Editing a nanobody against a Methanosarcina RelE/ParE family toxin

The target is a RelE/ParE family toxin from a type II toxin-antitoxin system of Methanosarcina.

Target sequence: MSFKVLIHPKVFEKVPVDRRDQIKDALQELKDPLPGGNKKEVKGSHKTVYRLRIGDFRILYEIDFERSEVLVFNIITAEQAHKKYNRFK

Starting nanobody (VHH) sequence: EVQLVESGGGLVQPGGSLRLSCAASGFTFSDAGMGWFRQAPGQEREFVAWIRASDGVTYYSDSAKGRFTISRDNAKNTVYLQMNSLKPEDTGVYFCAKRTYIRGDPGVHYSWGQGTQVTVSS

In silico complex, binder last:
Amino acid sequence: MSFKVLIHPKVFEKVPVDRRDQIKDALQELKDPLPGGNKKEVKGSHKTVYRLRIGDFRILYEIDFERSEVLVFNIITAEQAHKKYNRFK
Amino acid sequence: EVQLVESGGGLVQPGGSLRLSCAASGFTFSDAGMGWFRQAPGQEREFVAWIRASDGVTYYSDSAKGRFTISRDNAKNTVYLQMNSLKPEDTGVYFCAKRTYIRGDPGVHYSWGQGTQVTVSS
């Protein structure tokens, strides 16, 4: 299956320049966004949120089945994820 | 008011089958994307199946593929989940979900039913 991956440039620009190629390659994996392997659901209060693990980064996204879109809304480090969500490395 | 009422859960032996129903009201059913999620005790709610409103295209989790079938009947305002070859790992509360849009919030939101218990004895 092939989903369109949407990311605001300001989210991507947070990635250090020397890591951007790695993140670009990881974004291609989200064309198949369903959980499995390095993709897992993140516990949230009222929203279904997923994360793709790539090295020391976590790509946070939502799946819109109606539009066949993946909405990437944040890219954070494992340390940032632990502090913010208190449950991810 | 959106209402989603699941039924059809129960106790079944491994290898058995169940058909879940979700009776929907309070919205234009044929315009709404619908799906199923499930939750085992102590675990996060996980995706099972989805059926897209516009064209009826279906999506399945890896665990559901080949065993479960989602369908809808727009005349009855009902979405179904046919579950075959049930395993103990399928035990949990199954929730019907409707894609919901919130003005000013571009994120992905759902309206949820109360759930129906499925228990597959080991």

The site spans strands and loops of the toxin. It includes acidic E62, D64 and E66, basic K47 and R67, and hydrophobic M1, F3, L34 and F65. Numbering runs sequentially along each chain, without an antibody scheme. Nothing here is assayed: every structure and effect on binding is a model's prediction. Each mutant is compared with the parent sequence, the best design so far, and only edits that improve on it are kept.

1. What does G33Y in CDR1 do? Predicted affinity falls sharply. G33 only grazes target E66, and the mutant cannot be placed on the toxin with confidence. There may be no room for a large ring where glycine sits.

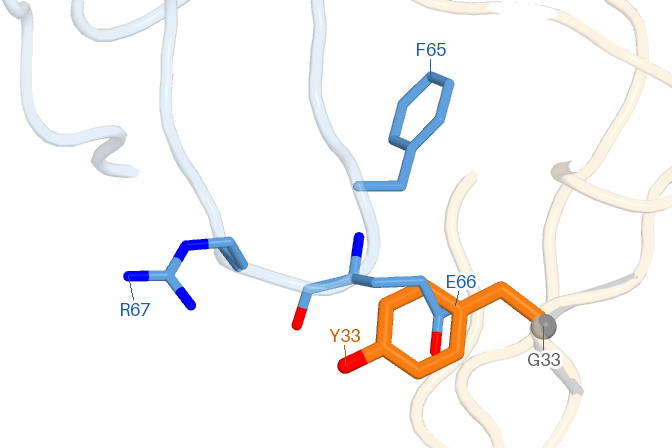
G33Y, laid onto the parent's pose near target F65, E66 and R67, with the old residue gray, the new one orange and target residues blue. Dashes in these pictures mark polar contacts in a single prediction; the text counts only contacts that most of the models share.

2. How does H109D in CDR3 fare? It is predicted to diminish binding. Aspartate rests against target K47, which histidine only brushes, but forms no salt bridge with it. Binder R99 gains a salt bridge to target E62, while binder V108 loses its backbone hydrogen bond to E62 and its contact with D64. This rearrangement may cost more than it returns.

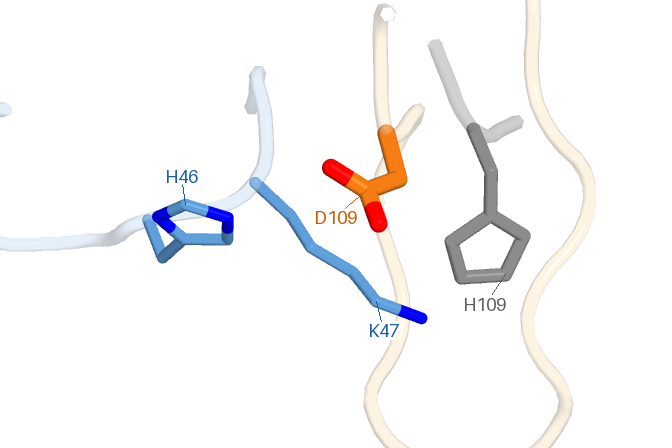
H109D beside target H46 and K47.

3. What follows from R52N in CDR2? Predicted binding is reduced. Arginine hydrogen-bonds to target S68 and the F65 backbone. The shorter asparagine bonds to the F65 and E66 backbones but misses S68, and binder W50 loses its bond to E66 as binder S54 gains bonds there. Losing reach and positive charge beside an acidic residue is a plausible cause.

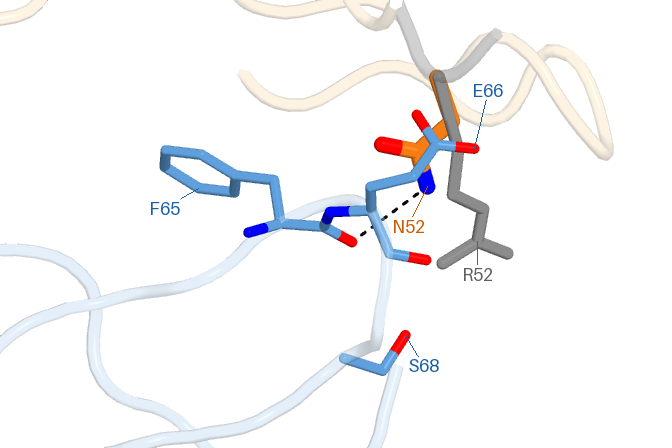
R52N with target F65, E66 and S68.

4. Does G107E in CDR3 help or hurt? This mutant is expected to be a weaker binder. Glycine hardly meets target K47 and E62, whereas glutamate lies against both. It forms a salt bridge with K47, but repulsion from E62 may outweigh that attraction.

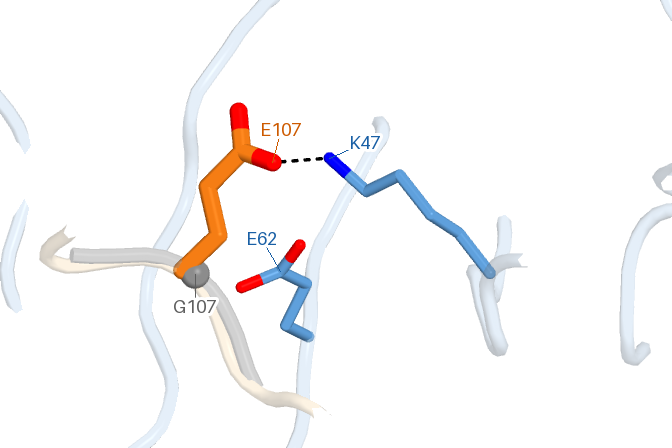
G107E near target K47 and E62.

5. What happens when R52I and Y59F are combined in CDR2? Predicted affinity falls. Like tyrosine, F59 contacts target M1, F3 and F65. I52 lies against F65 and E66 but lacks arginine's hydrogen bonds to F65 and S68. That loss looks the likelier cause, though this mutant alone cannot separate the edits.

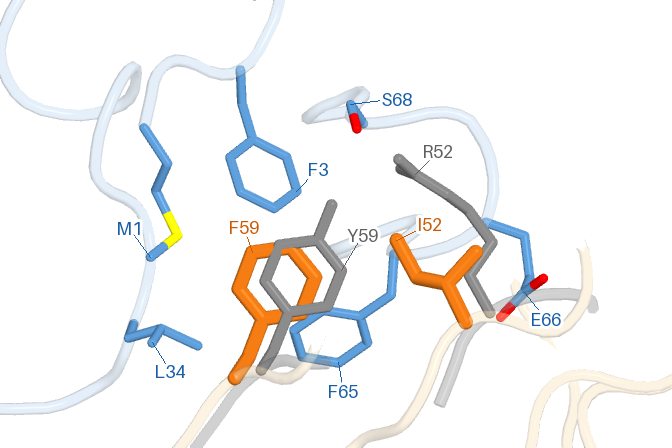
R52I and Y59F with target M1, F3, L34, F65, E66 and S68.

6. What is the effect of W50S in CDR2? It is predicted to be severely damaging. Tryptophan both leans on target F65 and hydrogen-bonds to E66. Serine keeps only the F65 contact, and binder R52 loses its bond to the F65 backbone. A new bond from the binder's G33 backbone to E66 apparently cannot replace a broad ring that carries its own donor.

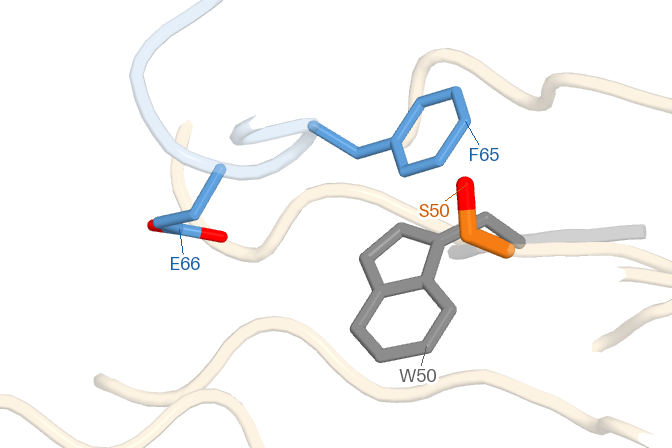
W50S next to target F65 and E66.

7. Do T100V and D105S in CDR3 alter binding? Together they are predicted to diminish it. Neither position holds a steady target contact before or after, so direct contacts do not explain the result. The effect may be indirect, since binder R52 loses its bond to target F65 and binder R99 its contact with E66.

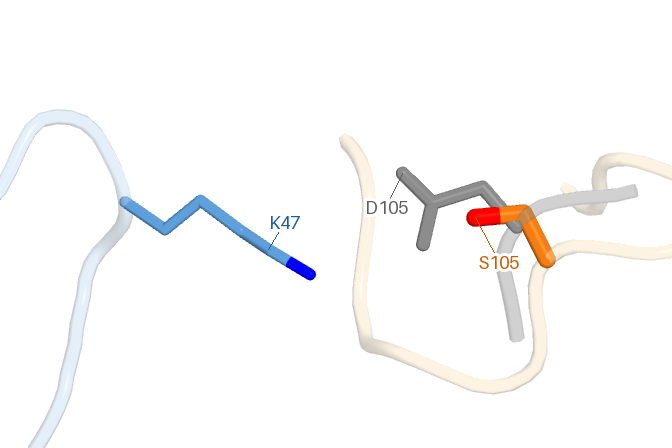
D105S and target K47.

8. What comes of Y59G in CDR2? Predicted binding is essentially unchanged. Tyrosine's contacts with target M1, F3 and F65 shrink to a graze of M1, and binder R52 loses its bond to F65. Other aromatics may compensate: binder F37, F47 and W50 gain packing against F65, M1 and E66, respectively.

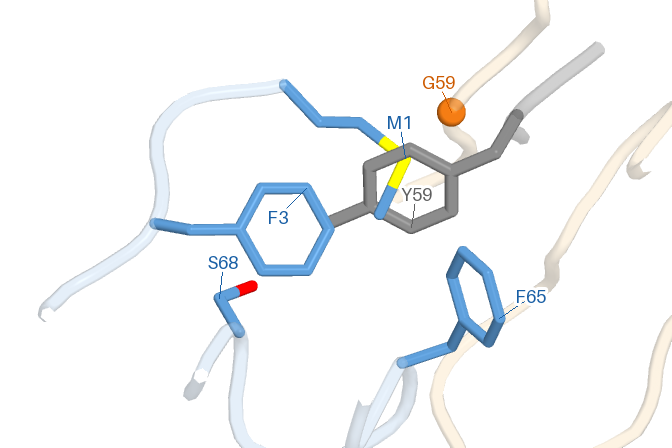
Y59G with target M1, F3, F65 and S68.

9. How does CDR2 take W50V with R52M? Predicted affinity falls steeply, and no reliable bound structure emerges. Neither new side chain can donate the hydrogen bonds that W50 makes to target E66 and R52 makes to F65 and S68. This probably matters, although each edit's share is unknown.

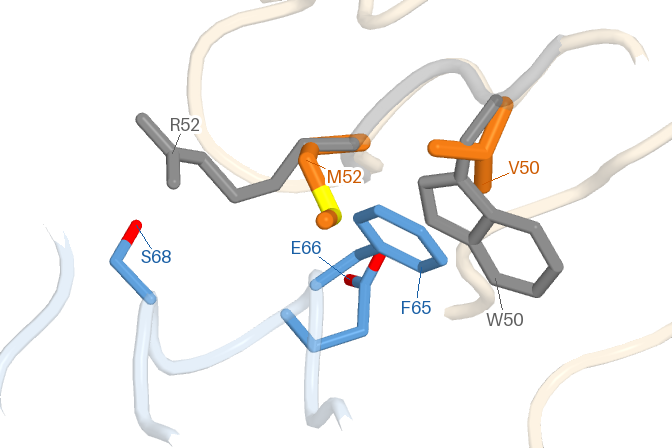
W50V and R52M, laid onto the parent's pose near target F65, E66 and S68.

10. What about S54K in CDR2 with R99K in CDR3? Predicted binding is reduced. K99 preserves the salt bridge to target D64 and the contact with E66, while K54, like serine, only skims E66. Binder R52 loses its bond to target F65, but the contacts otherwise offer little explanation.

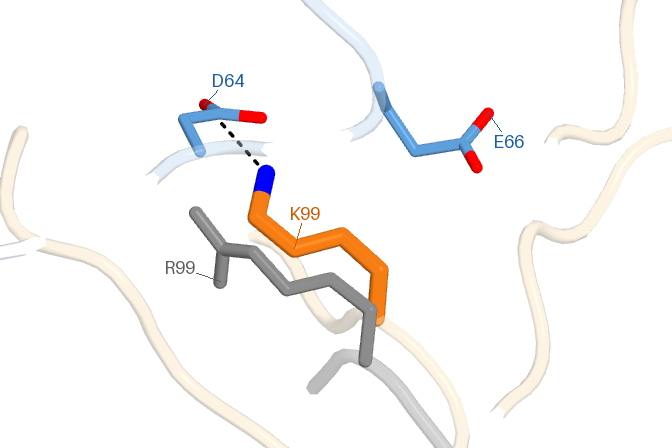
R99K beside target D64 and E66.

11. Where do G107I and Y110F in CDR3 lead? The mutant is expected to be a much weaker binder, and its placement is uncertain. In the parent sequence, G107 lightly touches target K47 and E62, and Y110 brushes T48, I63 and F65. A branched hydrophobic residue may fit poorly by those charges, or tyrosine's hydroxyl may matter.

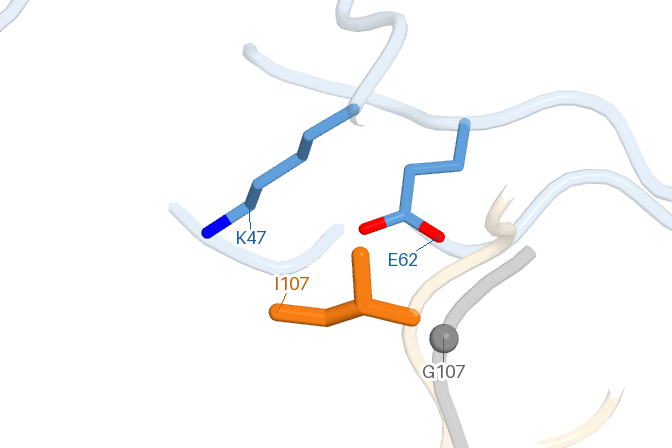
G107I with target K47 and E62.

12. What does Y59F do alone? It is predicted to be tolerated, without a gain. The ring still lies against target F3 and F65, though no longer M1, so the hydroxyl seems dispensable. This points to R52I as the main liability in mutant 5.

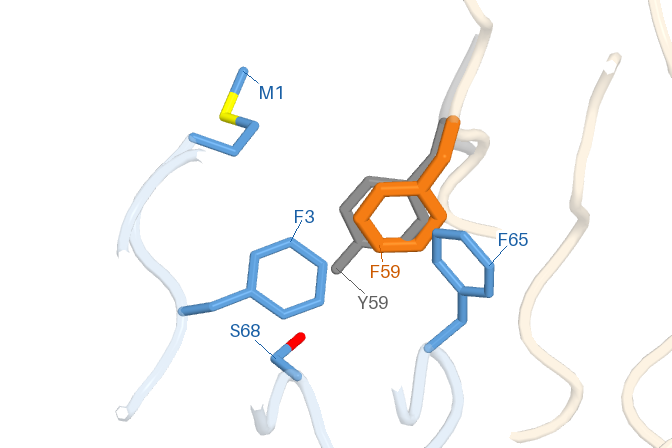
Y59F near target M1, F3, F65 and S68.

13. How does R52D in CDR2 fare with R99N in CDR3? Predicted binding is greatly reduced, with no dependable model of the complex. The edits remove two positive charges, including the partner of target D64, and put a negative one where R52 meets E66. A charge mismatch with this acidic stretch is a reasonable inference.

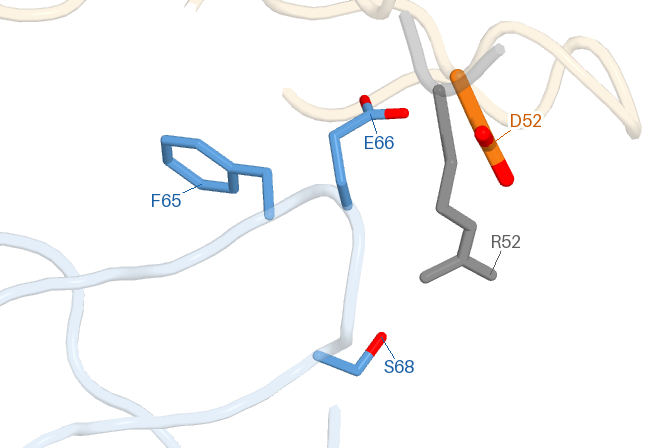
R52D, laid onto the parent's pose near target F65, E66 and S68.

14. What results from R99S in CDR3? Predicted affinity falls. Short, neutral serine loses the salt bridge to target D64 and scarcely reaches E66, and binder V108 stops packing against E62. A new salt bridge from binder D105 to target K47 seems insufficient to compensate.

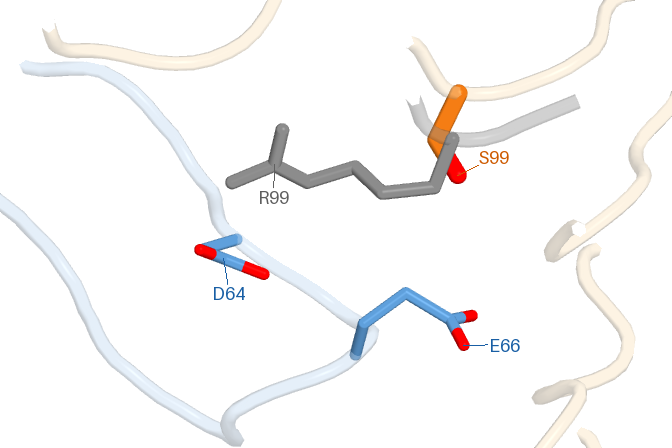
R99S with target D64 and E66.

15. Does W50M with S54K in CDR2 help or hurt? The pair is predicted to be damaging. Methionine keeps contact with target F65 but lacks tryptophan's hydrogen bond to E66, and binder R99 also loses its E66 contact. K54 does bond to E66 through its backbone. Loss of the indole ring would fit the W50S result, but S54K may contribute.

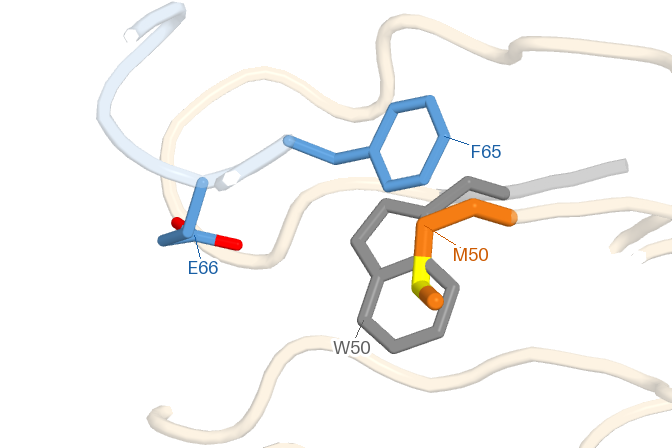
W50M beside target F65 and E66.

16. What happens with R52K and S54G in CDR2? Predicted affinity rises, and this mutant becomes the parent sequence. K52 gives up the bond to target F65 but keeps the E66 contact and the hydrogen bond to S68. G54 has no steady contact, while binder W50 and Y101 gain packing against target E66 and R67, respectively. Lysine retains charge and reach, and glycine may let the loop settle, but neither edit is tested alone.

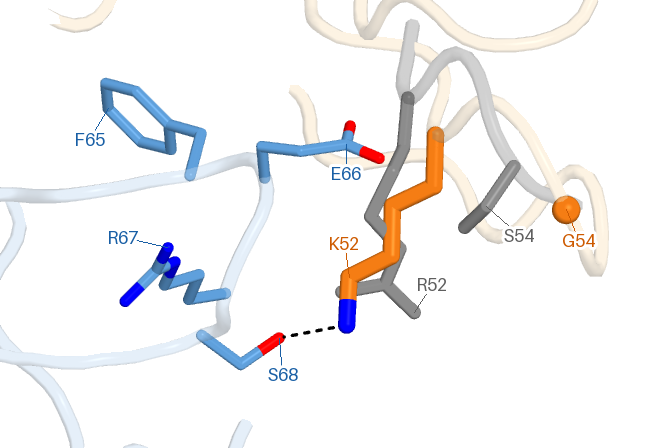
R52K and S54G with target F65, E66, R67 and S68.

17. What is the effect of A53H in CDR2? It is predicted to boost binding, and it joins the parent sequence. Alanine hydrogen-bonds to target E66 only through its backbone. Histidine keeps that bond and adds one from its side chain, which probably holds the glutamate more securely.

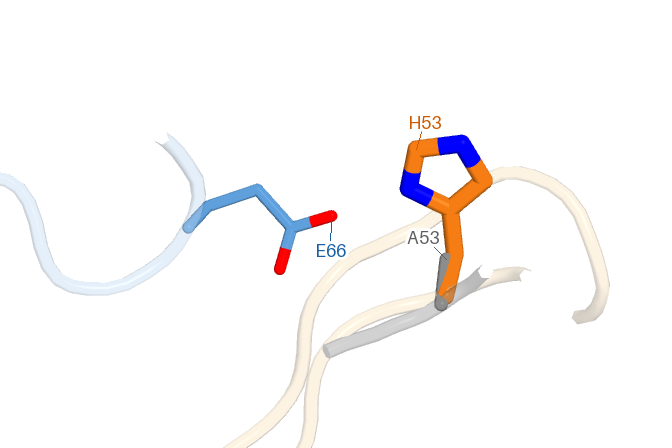
A53H next to target E66.

18. How does Y59N in CDR2 fare? Predicted binding is reduced. In the current parent sequence, Y59 contacts target M1, F3 and F65 and hydrogen-bonds to S68; asparagine keeps only M1. Despite some new contacts elsewhere, binder Y101 loses target R67, and binder V108 its backbone bond to K47. Since glycine is tolerated in the earlier parent, ring loss alone is an incomplete explanation. Asparagine's polarity or the altered CDR2 may matter.

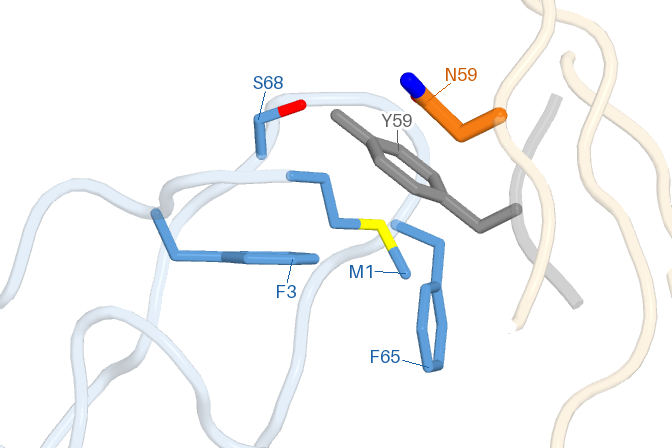
Y59N with target M1, F3, F65 and S68.

The best design is mutant 17, which carries R52K, S54G and A53H. It is expected to be a much stronger binder than the starting nanobody, and its interface is modelled with confidence.

Final sequence: EVQLVESGGGLVQPGGSLRLSCAASGFTFSDAGMGWFRQAPGQEREFVAWIKHGDGVTYYSDSAKGRFTISRDNAKNTVYLQMNSLKPEDTGVYFCAKRTYIRGDPGVHYSWGQGTQVTVSS

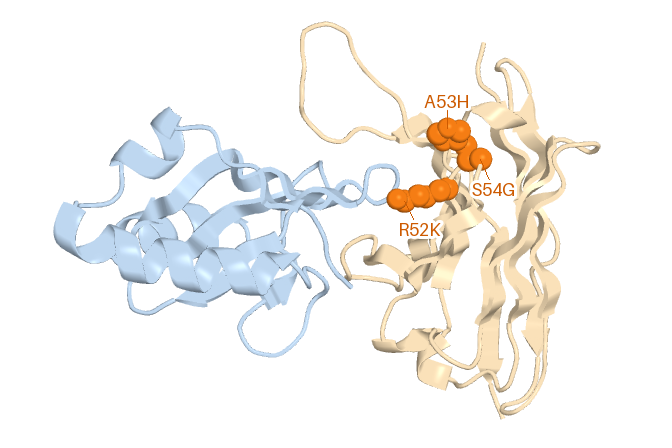
The final complex, with the target pale blue, the binder pale orange and side chains that differ from the start as orange spheres.

The predictions favor a binder built around the target's E62 to S68 stretch. In CDR2, they favor tryptophan at 50 to cover target F65 and bond to E66, a long positive side chain at 52 to reach E66 and S68 (best as lysine paired with G54), and histidine at 53 to bond to E66. In CDR3, they favor arginine at 99 opposite target D64. Binder F47 against target L34 and F65, and binder V108 along E62 to D64, also carry the interface, though neither is edited. Binder position 59 accepts tyrosine, phenylalanine or glycine in the starting design, while asparagine is disfavored in the final one.

The predictions argue against bulk at binder position 33, replacing W50, neutral or acidic residues at 52, a short neutral residue at 99, and acidic residues at 107 or 109, even with target K47 nearby.